# Mutating a minibinder against a TIGR03792 family protein

We start with a helical minibinder of 80 residues, modelled against a TIGR03792 family protein from an unclassified Clostridioides, or possibly one domain of it.

The target: MKLKSFERPLFIEELTFRINTELIEKYLQLDYEIWVKGLELLEGFAGSEIWISESNPEEITSIIYWTDYKYYKNIDKDWLSDRKKRMSELMGEGNLEFVRAEHDVNKKYKLREYK

The starting binder: MELEKEFMGFYMDPKNEPSVEELRELARKLKEEIKKLLDPNSPEYKAELAKGPKSEEKLKRLIDRYRGMVRYINSKIRLQ

Predicted starting complex, target first:
């Protein structure tokens, strides 16, 4: 797999949840179906990643990259509200609990390519 | 918990765009609650520890979650 390289720092949203670990594969599928499938159609979407902490295996982090804050800011609010509601309903009460979030501007630097 | 519901109402509905002052007030309330939850003499601390097995672990998770809520609020203020 080739790591993407970016000419400018990205706007990054990092969302960490406590997850029922039996449902991690369900979360991965729903993250794609509920979120990424729509987000990848938007201008400025630069990718997403899901990280699972080895030291805290009940924590799952969704990371979303944007080429500029303006594309993140301009996401349709009704769509966002609907997606958050849908995700919460499909995961079920108690299975996905908000822990922390970070909205960092310009923290991710251009990556070197290695061949 | 009233603060948790207030935060989740903000988080779950992006159309709910609180003012900077409303965000600061919510963050202040969360910080006050964290302070109470860390104080062994507070009614809040004692109530959490009385909730049965693994109450200490659950209290630590609650505090961490409230700290995360404060961080989220602060990031939204910064992005204003």
């Amino acid at each position: 797999m080739k790591l993407k390289s970016f000419e400018r720092p990205l706007f990054i949203e990092e969302l960490t949840f406590r997850i029922n670990t039996e449902l991690i594969e369900k979360y991965l599928q729903l993250d794609y179906e509920i979120w990424v499938k729509g987000l990848e159609l938007l201008e400025g979407f630069a990718g997403s990643e899901i990280w699972i902490s080895e030291s805290n295996p009940e924590e799952i982090t969704s990371i979303i990259y944007w080429t500029d804050y303006k594309y993140y800011k301009n996401i349709d609010k009704d769509w966002l509200s609907d997606r958050k509601k849908r995700m919460s309903e499909l995961m079920g009460e108690g299975n996905l609990e908000f822990v922390r979030a970070e909205h960092d501007v310009n923290k991710k630097y251009k990556l070197r390519e290695y061949k | 918990m009233e603060l948790e519901k207030e935060f989740m109402g903000f988080y779950m509905d992006p159309k709910n765009e609180p003012s900077v002052e409303e965000l600061r007030e919510l963050a202040r309330k969360l910080k006050e609650e964290i302070k109470k939850l860390l104080d062994p003499n507070s009614p809040e601390y004692k109530a959490e520890l009385a909730k049965g097995p693994k109450s200490e672990e659950k209290l630590k998770r609650l505090i961490d979650r409230y700290r995360g809520m404060v961080r989220y609020i602060n990031s939204k203020i910064r992005l204003q």

The binder's fourth helix lies along the target strand running from Glu97 to His103. Its first helix also meets target Phe98, and the following loop rests on the target helix bearing Lys77 to Lys84.

All structures and binding outcomes here are computational predictions, not measurements. We compare each variant with the reference, the best design so far. Residues belong to the binder unless marked as the target's.

## Leucine in place of Arg65, isoleucine in place of Gly68

In the fourth helix, Arg65 lies against target Glu97 and Phe98, hydrogen bonding to the latter's backbone. Gly68 just grazes the same strand. The variant is inferior by the score and has no reliable pose. Leucine cannot make that bond, and isoleucine may crowd the strand.

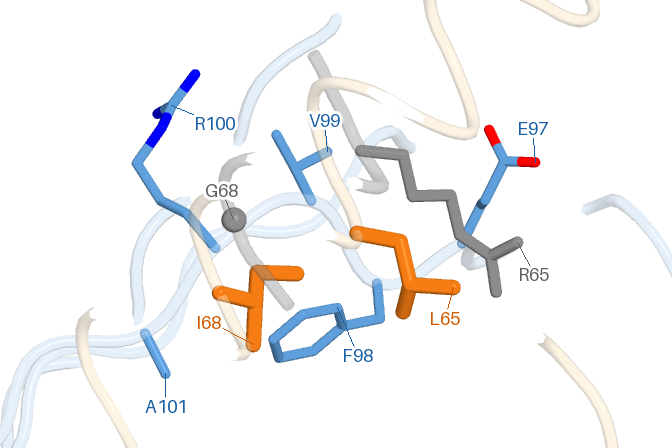
Leu65 and Ile68 on the earlier pose by target Glu97 to Ala101, with old side chains gray, new ones orange and target residues blue. Dashes in these pictures mark polar contacts in a single prediction; the text goes by what most predictions agree on, which may be fewer bonds.

## Isoleucine in place of Tyr11, glutamate in place of Lys15

Tyr11, in the first helix, touches target Phe98, and its backbone bonds to target Lys84. Loop residue Lys15 meets target Lys77 and pairs with target Asp78. These mutations are expected to hurt, and the placement becomes uncertain. Losing the ring could matter, as could putting an acid beside an aspartate.

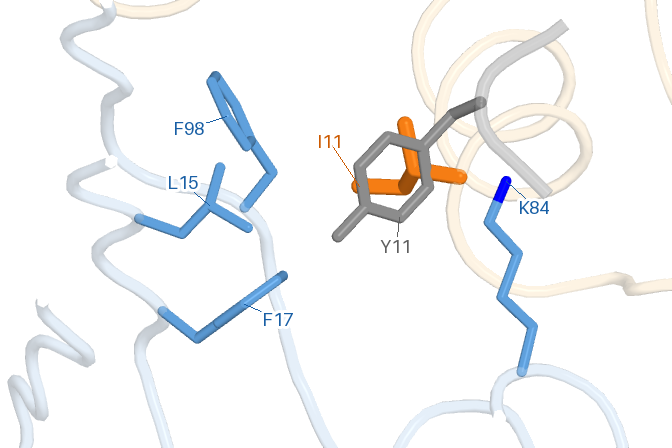
Ile11 with target Leu15, Phe17, Lys84 and Phe98.

## Leucine in place of Arg71

Arg71, on the fourth helix, forms a salt bridge with target Glu102 but sits near the like charge of target Arg100. The mutation is predicted to be highly advantageous and enters the reference.

Leu71 rests against target Glu102, as Ser75 now does. Tyr72 gains a backbone-to-backbone hydrogen bond with target Ala101, and Ser75 bonds to the backbone of target His103. Removing the repulsion probably lets the helix settle onto the strand, outweighing the lost salt bridge.

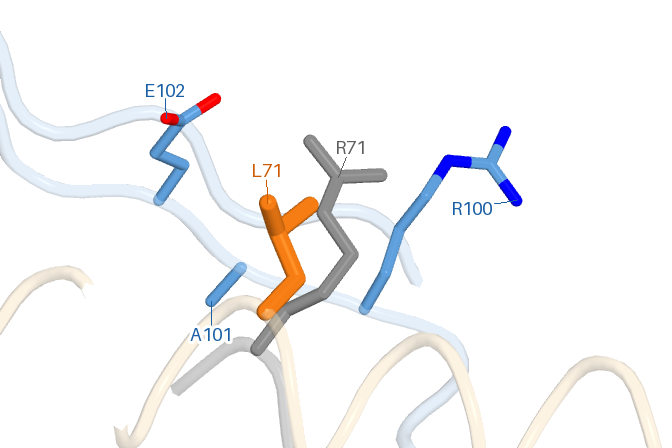
Leu71 with target Arg100, Ala101 and Glu102.

## Proline in place of Tyr72

Besides making that backbone bond, Tyr72 lies against target Ala101 and His103. Proline is predicted to be very damaging, and no dependable pose emerges. It lacks both the aromatic ring and the backbone amide hydrogen, and likely distorts the helix.

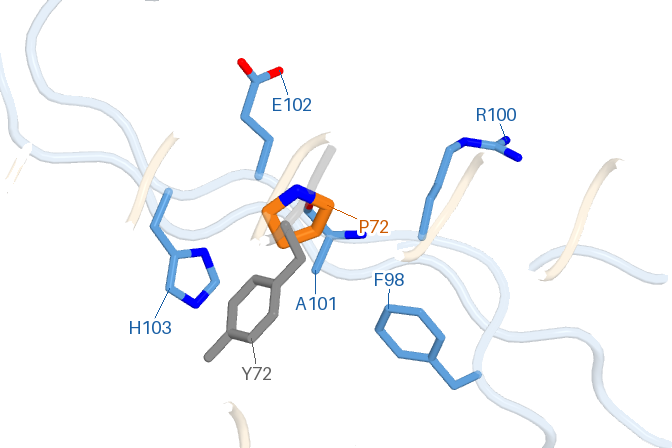
Pro72 on the earlier pose, near target Phe98 and Arg100 to His103.

## Glycine in place of Tyr11, isoleucine in place of Arg65

In this reference, Tyr11 touches target Leu15 as well as Phe98, and Arg65 has a salt bridge to target Glu97. By the score, the variant is far inferior. The binder sits differently, with neither new residue in steady contact, perhaps because both helices lose an anchor.

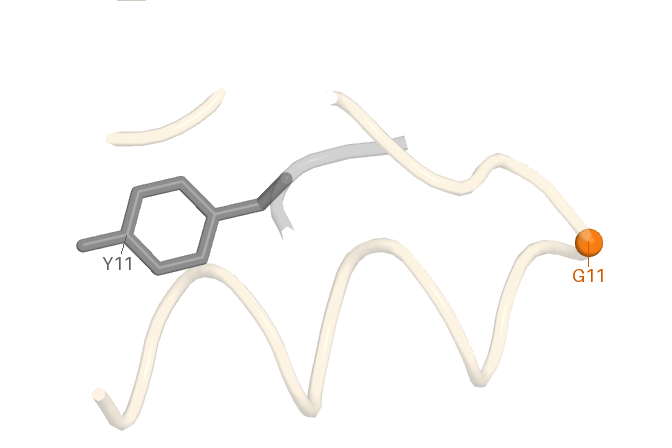
The Gly11 mutation, with the old binder laid onto the new pose and no target residue close enough to draw.

## Methionine in place of Phe7, phenylalanine in place of Leu71, asparagine in place of Ser75

Phe7, in the first helix, leans on target Phe98. Leu71 and Ser75 meet target Glu102, with the serine also bonding to target His103. The combination is expected to hurt badly and gives no trustworthy pose. Bulkier residues may not fit against the strand, but the loss of Phe7 could also be responsible.

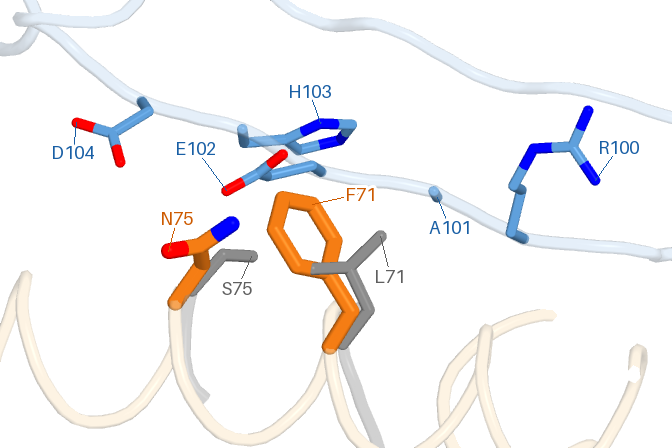
Phe71 and Asn75 on the earlier pose, beside target Arg100 to Asp104.

## Leucine in place of Tyr11, tyrosine in place of Arg61

Tyr11 covers target Leu15 and Phe98. Arg61, in the fourth helix, pairs with target Glu58 while pressing against positively charged target Arg18. This pair is predicted to be very harmful, leaving the pose unresolved. Leucine may be a poor substitute for a flat ring, though we cannot separate the two mutations.

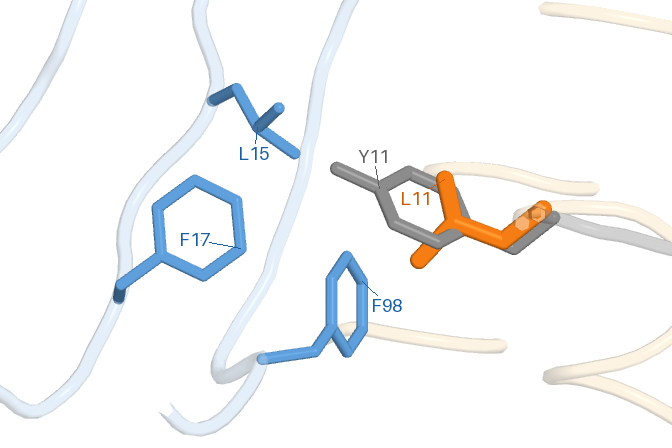
Leu11 with target Leu15, Phe17 and Phe98.

## Alanine in place of Gly68, arginine in place of Lys76

Gly68 brushes target Phe98 to Ala101, and Lys76, further along the helix, hydrogen bonds to target Tyr72. The variant is much inferior by the score, with no convincing placement. Even a methyl group may be too much at position 68, or arginine may disturb the bond.

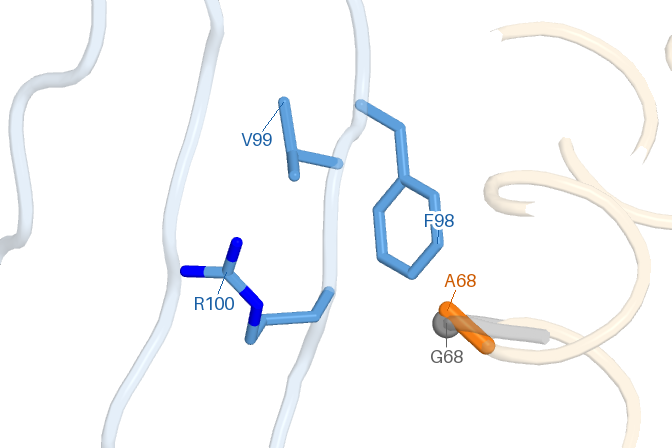
Ala68 with target Phe98, Val99 and Arg100.

## Histidine in place of Arg61, glutamate in place of Asp64

Arg61 still sits between attraction to target Glu58 and repulsion from target Arg18. A turn away, Asp64 hardly reaches target Val99. The pair is predicted to be helpful, and we carry both forward.

His61 keeps the contact with target Arg18, and the longer Glu64 forms a salt bridge to it. Better charge matching around this arginine plausibly outweighs losing target Glu58 and approaching target Glu59, although neither mutation is tested alone.

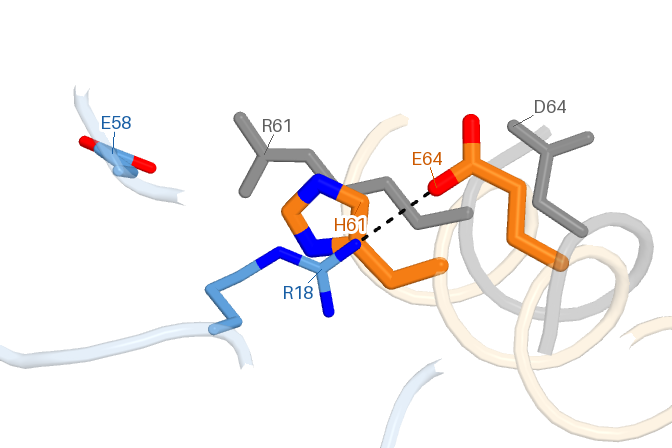
Glu64 and His61 with target Arg18 and Glu58.

## Tyrosine in place of Met69

Met69, in the fourth helix, nestles against target Phe98. Tyrosine is expected to hurt considerably. The pose shifts, the new ring finds no steady contact, and Ser75 loses its bond to target His103. A rigid ring probably cannot fit where flexible methionine does.

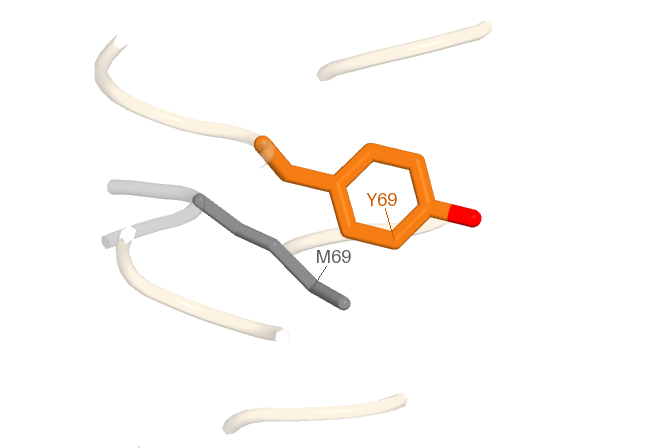
The binder's Tyr69 mutation, with the old binder laid onto the new pose and no target residue within drawing range.

## Phenylalanine in place of Tyr11, methionine in place of Leu49

Tyr11 rests on target Leu15 and Phe98, whereas Leu49, in the third helix, has no regular target contact. Together the mutations are predicted to be severely damaging. Neither new residue holds a contact, and Lys76 loses its bond to target Tyr72. The contacts do not explain why such mild changes cost so much.

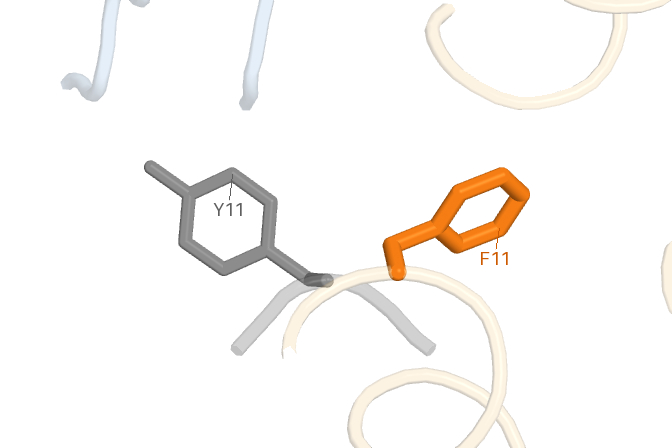
The binder's Phe11 mutation, with the old binder laid onto the new pose and no target residue near enough to show.

## Proline in place of Tyr11, asparagine in place of Gly68

Tyr11 supplies ring packing and the backbone bond to target Lys84, while Gly68 skims the strand. The score makes this variant far inferior, and its pose is uncertain. Proline may disrupt the first helix, and asparagine may lack room.

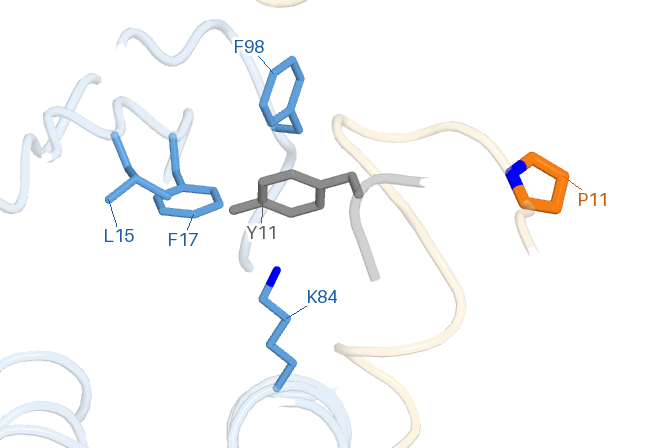
Pro11 on the earlier pose, with target Leu15, Phe17, Lys84 and Phe98.

## Lysine in place of Glu17, alanine in place of Met69, glutamine in place of Leu79

Loop residue Glu17 pairs with target Lys77, and Met69 touches target Phe98. Leu79, ending the fourth helix, contacts target Phe11, Tyr69 and His103. The trio is predicted to be strongly harmful, with no settled pose. The charge reversal or either loss of hydrophobic packing could account for it.

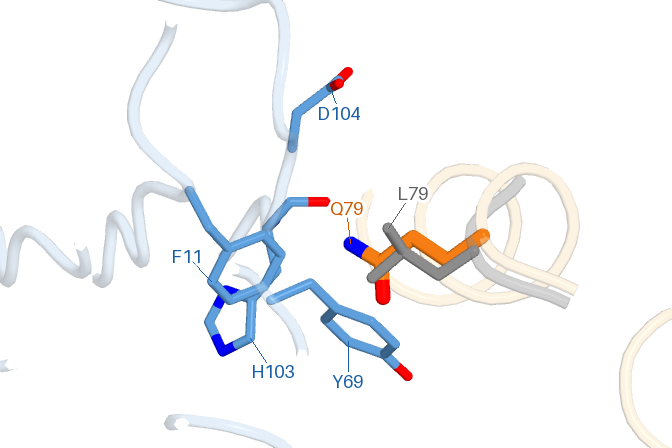
Gln79 on the earlier pose, with target Phe11, Tyr69, His103 and Asp104.

## Arginine in place of Lys29

Lys29, in the second helix, makes no lasting target contact. The mutation is predicted to be harmless but brings no clear gain, so the reference stays. Arginine keeps the charge and makes no steady contact either.

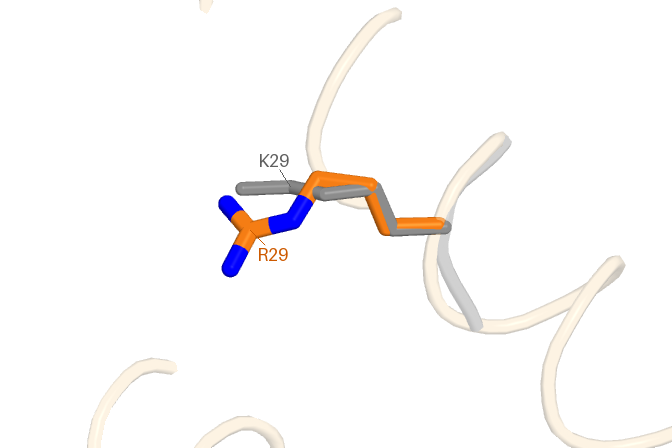
Arg29, with no target residue close enough to draw.

## Tyrosine in place of Phe10, phenylalanine in place of Tyr11, serine in place of Glu33

Of these, only Tyr11 steadily touches the target, at Leu15, Phe98 and Lys84. Phe10 is its neighbour, and Glu33 lies in the second helix. The variant is superior by the score and becomes the reference.

Binder Phe11 keeps those contacts and adds target Phe17, while Ser75 now also packs against target His103. Tyr10 and Ser33 have no steady target contact. Dropping the hydroxyl may suit this hydrophobic patch, but the same mutation fared much worse alongside Met49, so context evidently matters and we cannot credit it alone.

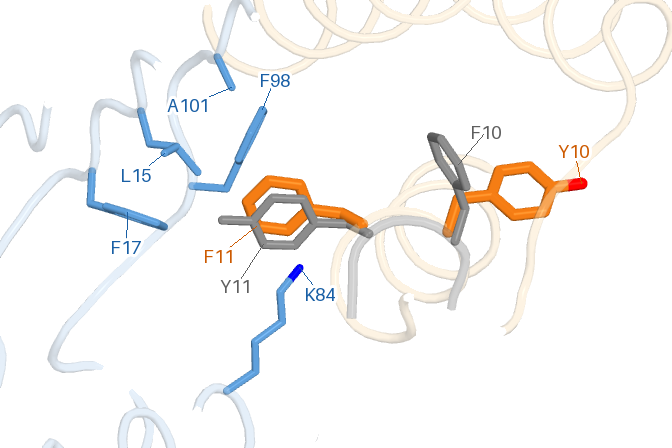
Binder Phe11 and Tyr10 with target Leu15, Phe17, Lys84, Phe98 and Ala101.

## Alanine in place of Ser75

Ser75 fits against target Glu102 and His103, bonding to the histidine's backbone. Alanine is expected to hurt greatly. It scarcely touches that histidine, and Arg78 loses a salt bridge with target Glu102. The serine hydroxyl probably pins this end of the helix.

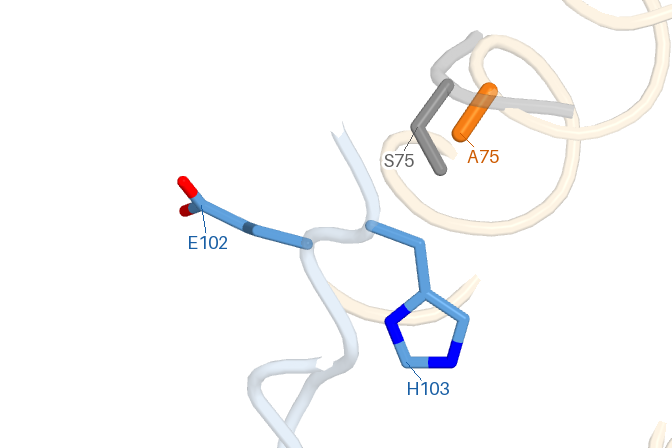
Ala75 with target Glu102 and His103.

## The resulting design and what the target wants

The best design carries Tyr10, Phe11, Ser33, His61, Glu64 and Leu71. It is far superior to the start by the score, with a confidently predicted interface.

Its sequence: MELEKEFMGYFMDPKNEPSVEELRELARKLKESIKKLLDPNSPEYKAELAKGPKSEEKLKHLIERYRGMVLYINSKIRLQ

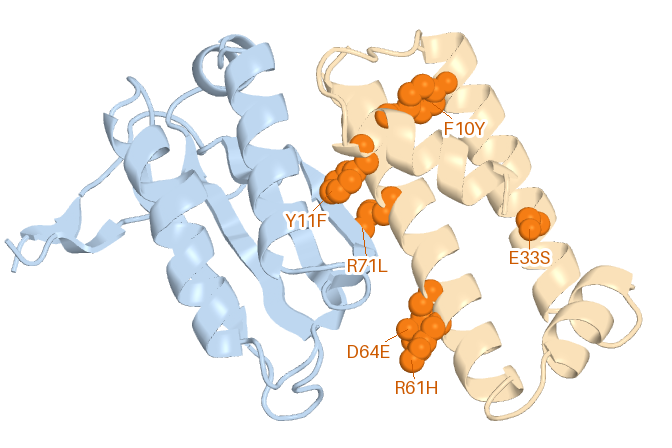
The final complex, target pale blue and binder pale orange, with side chains that differ from the start as orange spheres.

The predictions favor a hydrophobic cluster around target Phe98, made of Phe7, an aromatic ring at binder position 11 and flexible Met69. Along the strand, they favor leucine over arginine at 71, Tyr72 against target Ala101, and serine's hydroxyl at 75. Near target Arg18, they prefer His61 and Glu64 together.

Arg65 with target Glu97, Lys15 with target Asp78, Glu17 with target Lys77, and Leu79 on its aromatic partners also look worth keeping, as does the tiny Gly68, though these are only mutated in combinations. The predictions argue against positive charge at 71 and perhaps 61, both near target arginines, and against proline in the contacting helices or extra bulk where the fourth helix meets the strand.